# Designing a minibinder against PrtN

The target is the pyocin activator protein PrtN from Moraxella.

Target sequence: MQISTQDYLFLQFGRLVISLDDVCAVYFPQLKRTQITRKAGEQGFPFPCFRLVDSQKAPYFVHVSELAKAFDKARTTVNSDHAKLHA

Starting binder sequence: NPEEEEELSESENYEYLERLAKRIVEEHDESDADKILKFVEENGGPDIAPIFMKLYEKFYAEKEAKEEKQ

All structures and binding outcomes here are computed predictions, not measurements.

## 1. N13→T/G44→Y

Problem: Is predicted binding lower or higher after N13→T/G44→Y in the starting binder?

Solution: Far lower, with no reliable binding pose. The binder's N13, in helix 1, lies against target F10 and R15 and hydrogen-bonds to the backbone of target L16, which a shorter threonine may not reach. Binder loop residue G44 grazes target L11 and Q12, where tyrosine may be too bulky. The starting binder remains the working design.

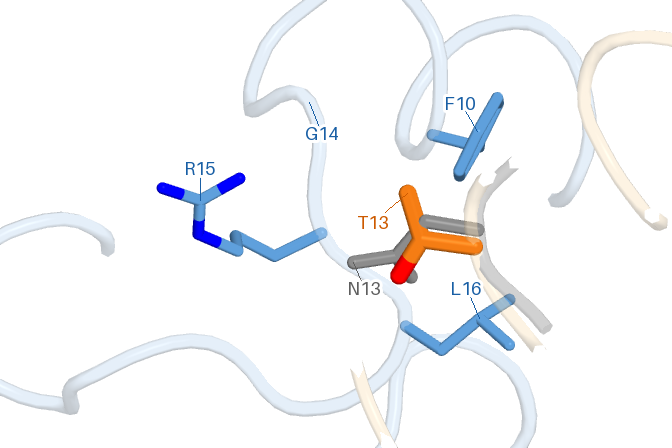
N13→T beside target F10, G14, R15 and L16, with the old side chain gray, the new one orange and target residues blue. In every panel, a dashed line is a polar contact in that particular model; the text counts only contacts that most of the models share.

## 2. Y16→F/R23→A/D32→E/V40→I

Problem: How would Y16→F/R23→A/D32→E/V40→I change engagement with the target?

Solution: Predicted engagement weakens greatly, and no dependable pose emerges. In binder helix 1, Y16 hydrogen-bonds to target Q6 and D7, and R23 forms a salt bridge with that same aspartate. Removing the hydroxyl and the charge seems more disruptive than the conservative helix 2 replacements beside target M1 and L11.

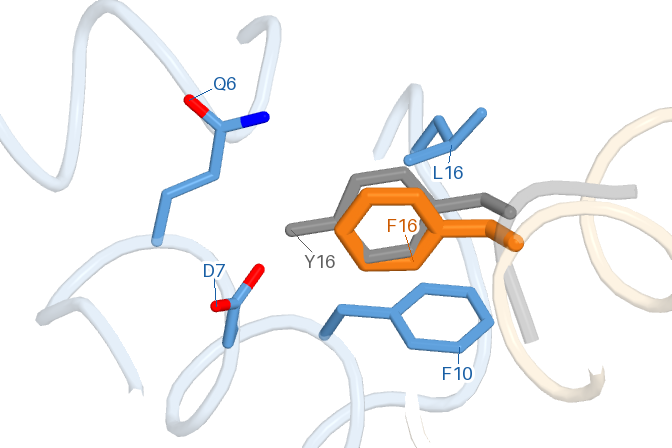
Y16→F beside target Q6, D7, F10 and L16.

## 3. D32→M/V40→I

Problem: D32→M/V40→I would impair recognition of the target. True?

Solution: Not true; predicted recognition stays about steady. In binder helix 2, I40 meets target L11 as valine does, while M32 only brushes target M1, against which aspartate rests. Binder E27 picks up M1, but binder H28 and F52 lose target Q2 and L11, respectively. These shifts may offset each other, and the working design stays.

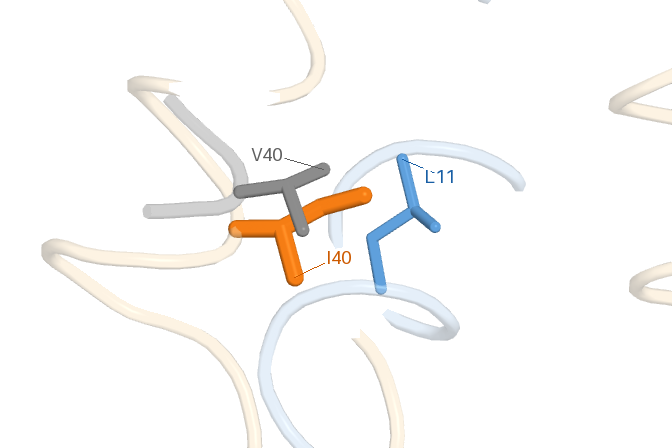
V40→I beside target L11.

## 4. Y16→I/L17→N

Problem: Would ordering Y16→I/L17→N give me a better binder than I have now?

Solution: No, the prediction is a far worse binder with no settled pose. Binder Y16 and L17 both lie against target F10, and Y16 also covers target L16. Isoleucine gives up the ring and its hydrogen bonds, while polar asparagine is probably a poor neighbor for phenylalanine.

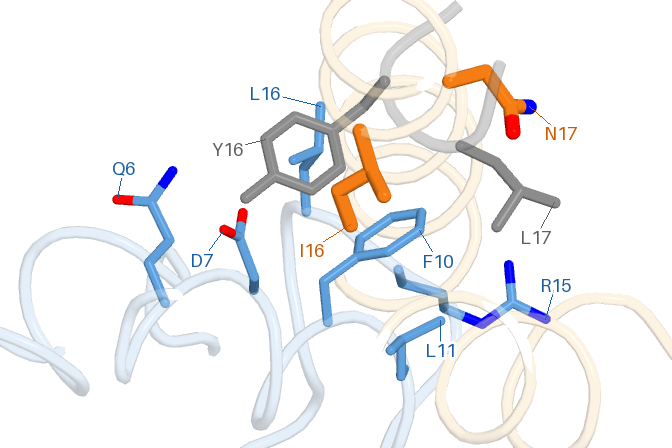
Y16→I/L17→N overlaid on the working design's pose, near target Q6, D7, F10 and L16.

## 5. E27→A/D32→M/A49→L/E68→A

Problem: Does predicted binding fall or rise after E27→A/D32→M/A49→L/E68→A?

Solution: It rises, and this variant becomes the working design. In binder helix 1, A27 meets target M1, where glutamate makes no lasting contact. Binder position 32 moves from target M1 to I3, binder I24 gains M1, and binder H28 loses target Q2. The helix 3 replacements stay off the target.

Trading acids for nonpolar side chains plausibly suits the target's hydrophobic N-terminus. D32→M brings no net gain in variant 3, however, so the credit belongs to the combination.

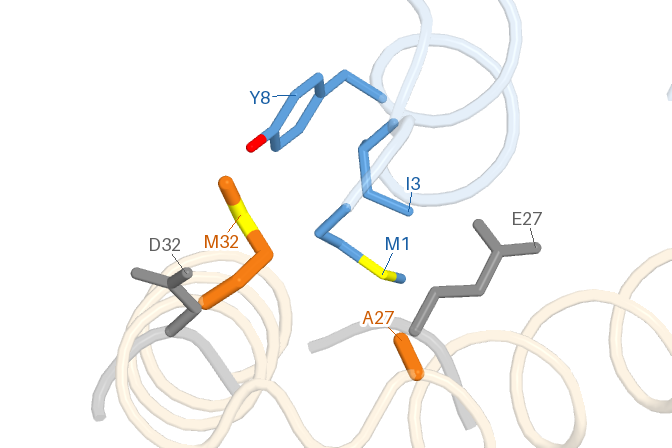
D32→M/E27→A beside target M1, I3 and Y8.

## 6. E12→Y/F39→L

Problem: What would E12→Y/F39→L do to engagement with the target?

Solution: It sharply weakens predicted engagement, leaving the pose uncertain. F39, in binder helix 2, spans target Y8, L11 and Q12. Leucine is still hydrophobic but may not cover that surface as a flat ring does. The other replacement puts bulk in helix 1, where binder E12 only skims target L16.

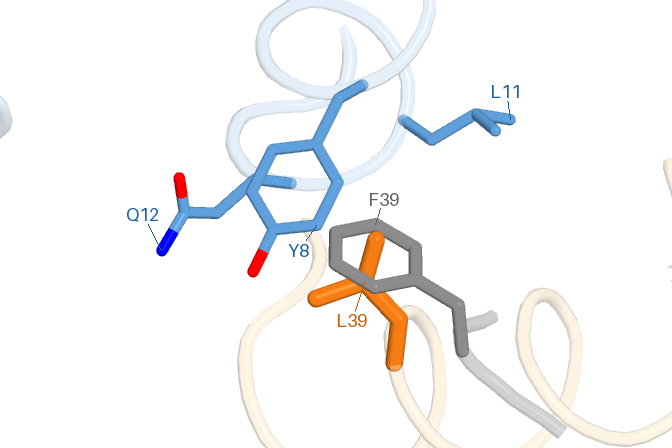
F39→L beside target Y8, L11 and Q12.

## 7. L17→W/A27→M/F39→I

Problem: L17→W/A27→M/F39→I would impair recognition. True?

Solution: True; predicted recognition is severely impaired, and no convincing pose appears. Binder position 39 again loses its ring. The larger side chains at binder positions 17 and 27 may also crowd target F10 and M1, respectively. All are nonpolar replacements, which suggests that shape matters as well as hydrophobicity.

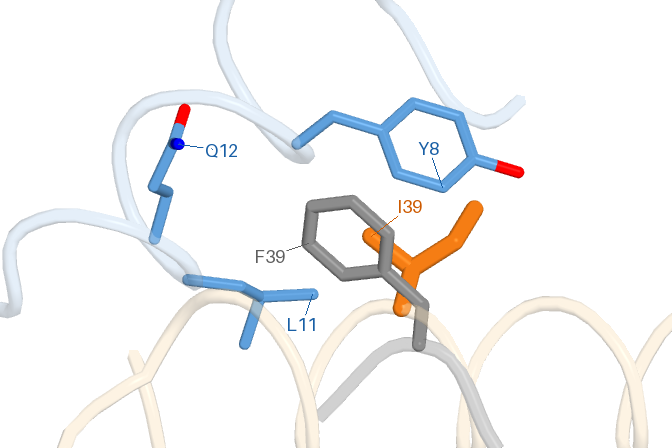
F39→I overlaid on the working design's pose, near target Y8, L11 and Q12.

## 8. Y16→H/I24→D

Problem: Would I get a better binder by ordering Y16→H/I24→D?

Solution: No, a much worse one is predicted, without a reliable pose. Histidine is shorter than binder Y16 and may not reach target Q6 and D7. Farther along helix 1, aspartate places a charge where binder I24 meets hydrophobic target M1 and I3, and burying it would probably be costly.

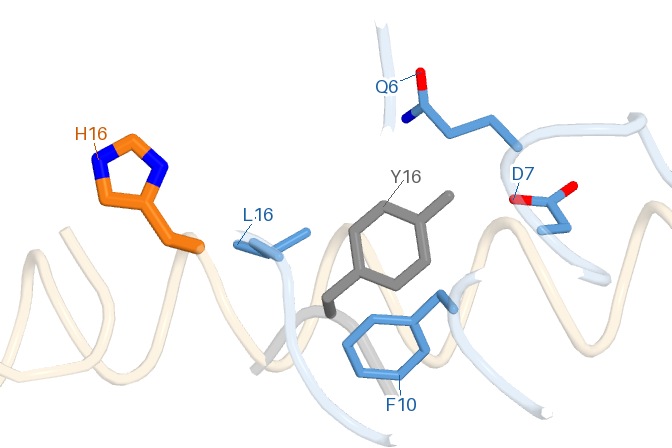
Y16→H overlaid on the working design's pose, near target Q6, D7, F10 and L16.

## 9. Y16→N/M32→I/N43→A/G44→A

Problem: Is predicted binding lower or higher after Y16→N/M32→I/N43→A/G44→A?

Solution: Much lower, and the binder finds no clear placement. Asparagine can hydrogen-bond, but lacks the reach of binder Y16 and the ring that covers target F10 and L16. Binder M32 also changes shape against target I3, while binder N43 and G44 have only glancing contacts around target Q12. Losing the tyrosine is a likely contributor.

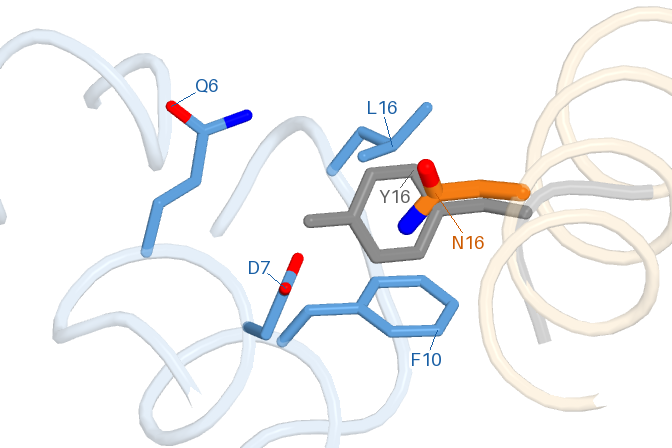
Y16→N beside target Q6, D7, F10 and L16.

## 10. Y16→F/I24→M/D29→G

Problem: How would Y16→F/I24→M/D29→G change engagement?

Solution: Predicted engagement drops steeply, with no trustworthy pose. Binder R23 is retained this time, so the result adds to the suspicion that the Y16 hydroxyl matters. It does not prove it: methionine at binder position 24 may fit target M1 and I3 differently, and glycine may loosen the binder loop that grazes M1.

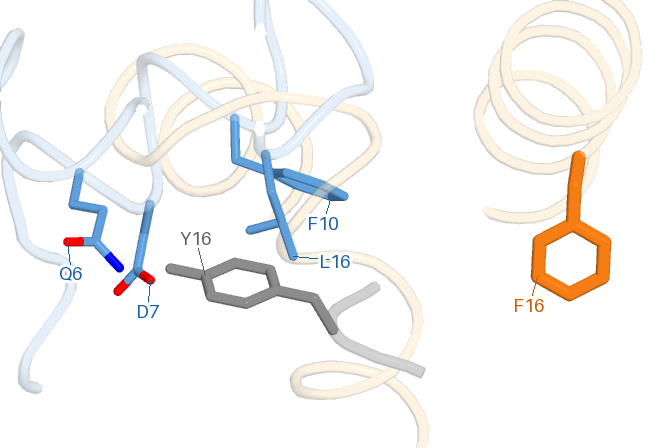
Y16→F overlaid on the working design's pose, near target Q6, D7, F10 and L16.

## 11. V40→I/P50→R

Problem: V40→I/P50→R would impair recognition of the target. True?

Solution: Not true; predicted recognition improves, and this becomes the working design. Binder I40 keeps its hold on target L11, which gains contact with binder I48 and loses binder F52. Position 50 has no lasting target contact either way, but removing proline may steady binder helix 3. Since V40→I also appears in the neutral variant 3, it cannot be credited alone.

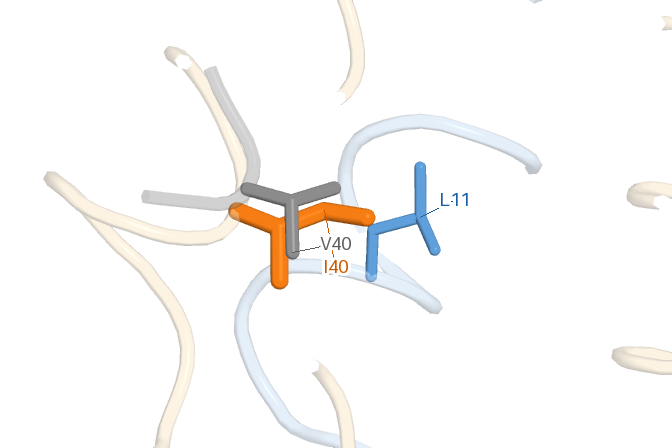
V40→I beside target L11.

## 12. I36→V/I48→V/K69→Q

Problem: Would ordering I36→V/I48→V/K69→Q give me a better binder?

Solution: Yes, a better binder is predicted, and it becomes the working design. Binder V36 in helix 2 still meets target I3, and binder V48 in helix 3 still meets target L11. Binder position 69 stays off the target. Slightly smaller branched side chains may let the helices settle more comfortably, but the unchanged contacts do not explain the gain.

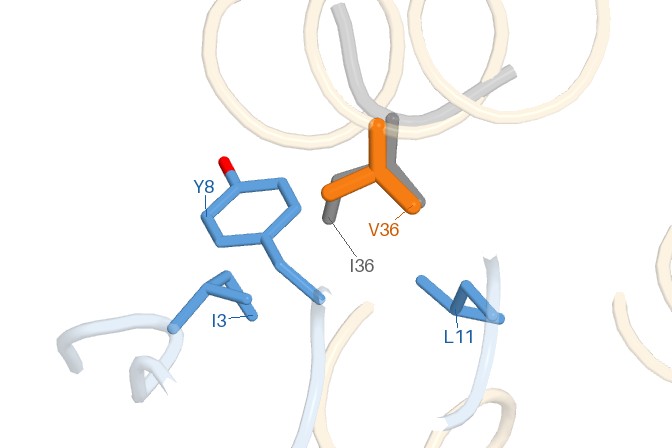
I36→V beside target I3, Y8 and L11.

## 13. R19→S/A61→P

Problem: Does predicted binding fall or rise after R19→S/A61→P?

Solution: It falls, so the working design stays. Neither binder position touches the target steadily, before or after, so the cause may lie in the fold. Proline interrupts backbone hydrogen bonding within helix 3, and serine favors helix 1 less than arginine does.

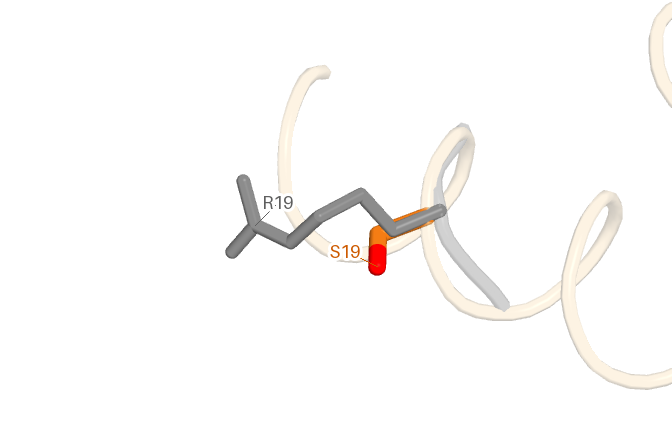
R19→S, with no target residue close enough to draw.

## 14. F39→K/E41→I

Problem: What would F39→K/E41→I do to engagement?

Solution: It greatly weakens predicted engagement. Binder K39 still lies along target Y8, L11 and Q12 and adds hydrogen bonds to Y8 and Q12, while binder position 41 stays off the target. Elsewhere, binder I24 and V36 leave target I3 for M1 and L11, respectively. Binder Y16 loses its hydrogen bond to target Q6 and gains one to the backbone of target D7. The new bonds apparently cannot make up for the missing ring and shifted packing.

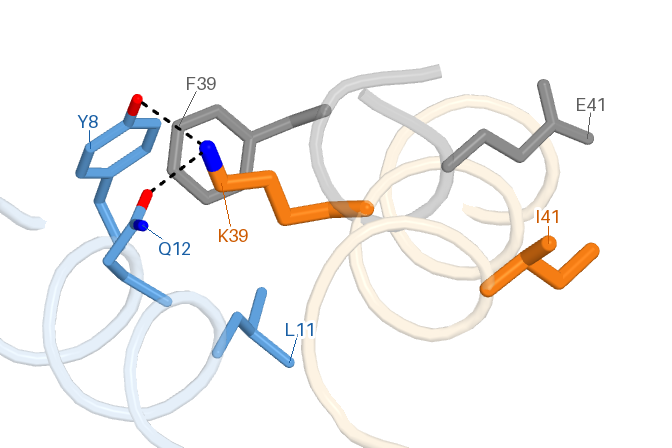
F39→K/E41→I near target Y8, L11 and Q12.

## 15. E12→L/N13→T/F39→Y/I40→F

Problem: E12→L/N13→T/F39→Y/I40→F would impair recognition. True?

Solution: True; predicted recognition suffers badly, with no dependable pose. As in variant 1, the binder loses N13, its link to the backbone of target L16, and here the neighboring E12 changes too. Binder Y39 keeps a ring, but its hydroxyl and the bulkier F40 may crowd the surface around target L11. These effects cannot be separated.

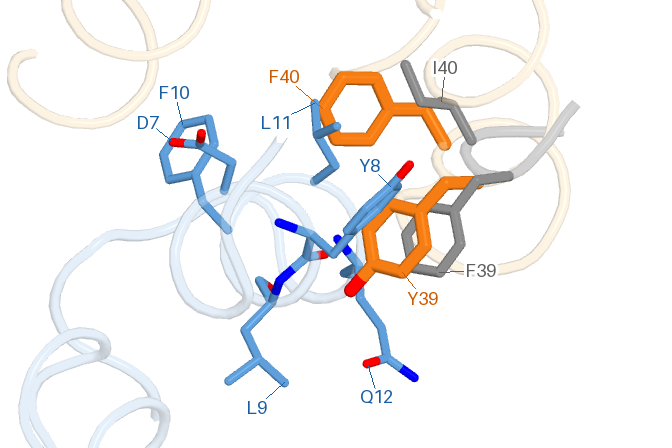
F39→Y/I40→F overlaid on the working design's pose, near target Y8, L11 and Q12.

## 16. Y16→A/L20→I/R23→S

Problem: Would I get a better binder by ordering Y16→A/L20→I/R23→S?

Solution: No, the prediction is far worse, and the pose is unresolved. These residues line one face of binder helix 1, and all contact target D7. Alanine removes the hydrogen bonds, serine removes the salt bridge, and isoleucine reshapes the packing against target D7 and L11. The aspartate probably loses its polar partners.

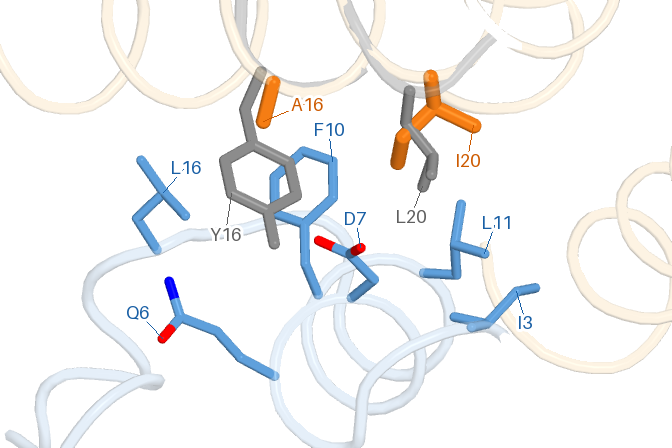
Y16→A/L20→I near target Q6, D7, F10, L11 and L16.

## 17. R23→N/G44→V/V48→M

Problem: Is predicted binding lower or higher after R23→N/G44→V/V48→M?

Solution: Far lower. Binder N23 rests against target M1, as binder I24 now does, and the salt bridge to target D7 is gone. Binder V44 presses more closely on target L11 and Q12, but M48 only skims target L11 and G14. Losing the charge pair is a plausible cause, though valine may also strain a loop that suits glycine.

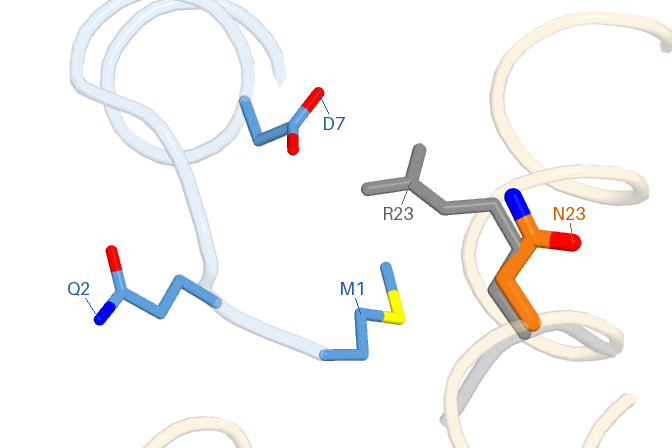
R23→N beside target M1, Q2 and D7.

## 18. F39→K/K54→E/K66→E

Problem: How would F39→K/K54→E/K66→E change engagement?

Solution: Predicted engagement is much weaker. Binder K39 again hydrogen-bonds to target Y8 and Q12, and binder I24 and V36 again lose target I3. Binder L20 also loses target D7, despite added contacts for binder Y16 and I24. The charge reversals in helix 3 stay off the target. The resemblance to variant 14 points toward their shared F39→K, though neither tests it alone.

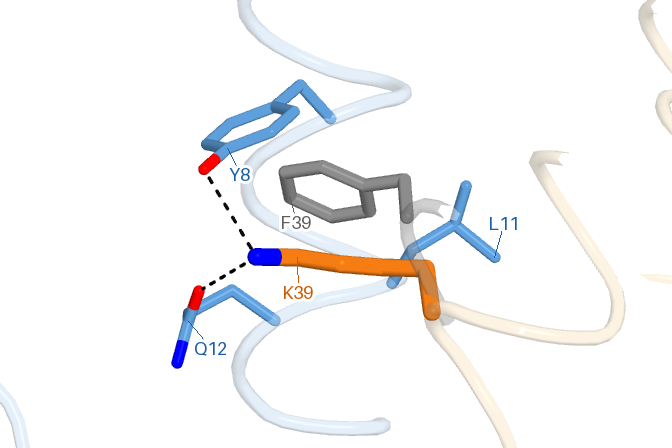
F39→K beside target Y8, L11 and Q12.

## The final design

Variant 12 is the best overall, with a confidently modelled interface and far better predicted binding than the start. It carries E27→A/D32→M/A49→L/E68→A, V40→I/P50→R and I36→V/I48→V/K69→Q.

Final binder sequence: NPEEEEELSESENYEYLERLAKRIVEAHDESMADKVLKFIEENGGPDVLRIFMKLYEKFYAEKEAKEAQQ

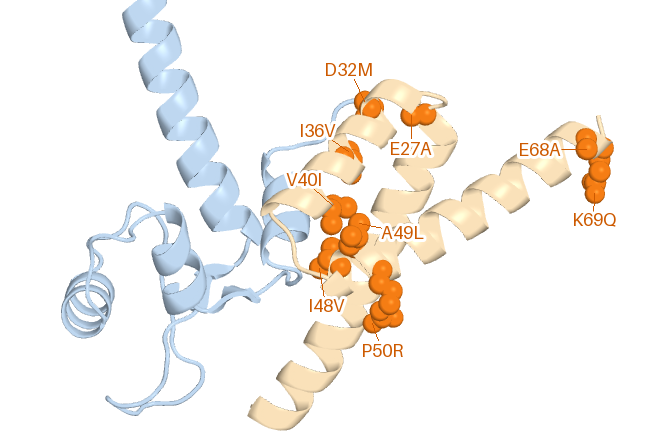
The final complex, with the target pale blue, the binder pale orange and side chains that differ from the start as orange spheres.

## What this target wants

The predictions favor a binder that covers the target's hydrophobic N-terminal region while supplying partners for its polar groups. In binder helix 1, they favor N13 for the backbone of target L16, Y16 for target Q6, D7 and F10, and positively charged R23 for target D7. In helix 2, they favor F39 across target Y8, L11 and Q12. Every variant altering one of these binder positions fares far worse, though always alongside other replacements.

Around these positions, the predictions favor nonpolar side chains of modest size. Binder L17 covers target F10; binder L20, I40 and V48 surround target L11; and binder I24, A27, M32 and V36 cover target M1 and I3.

They disfavor stripping target D7 of its partners, placing charge against the hydrophobic patch, enlarging binder G44 and introducing proline within a helix. They also disfavor trading an aromatic ring for extra hydrogen bonds when the surrounding packing suffers.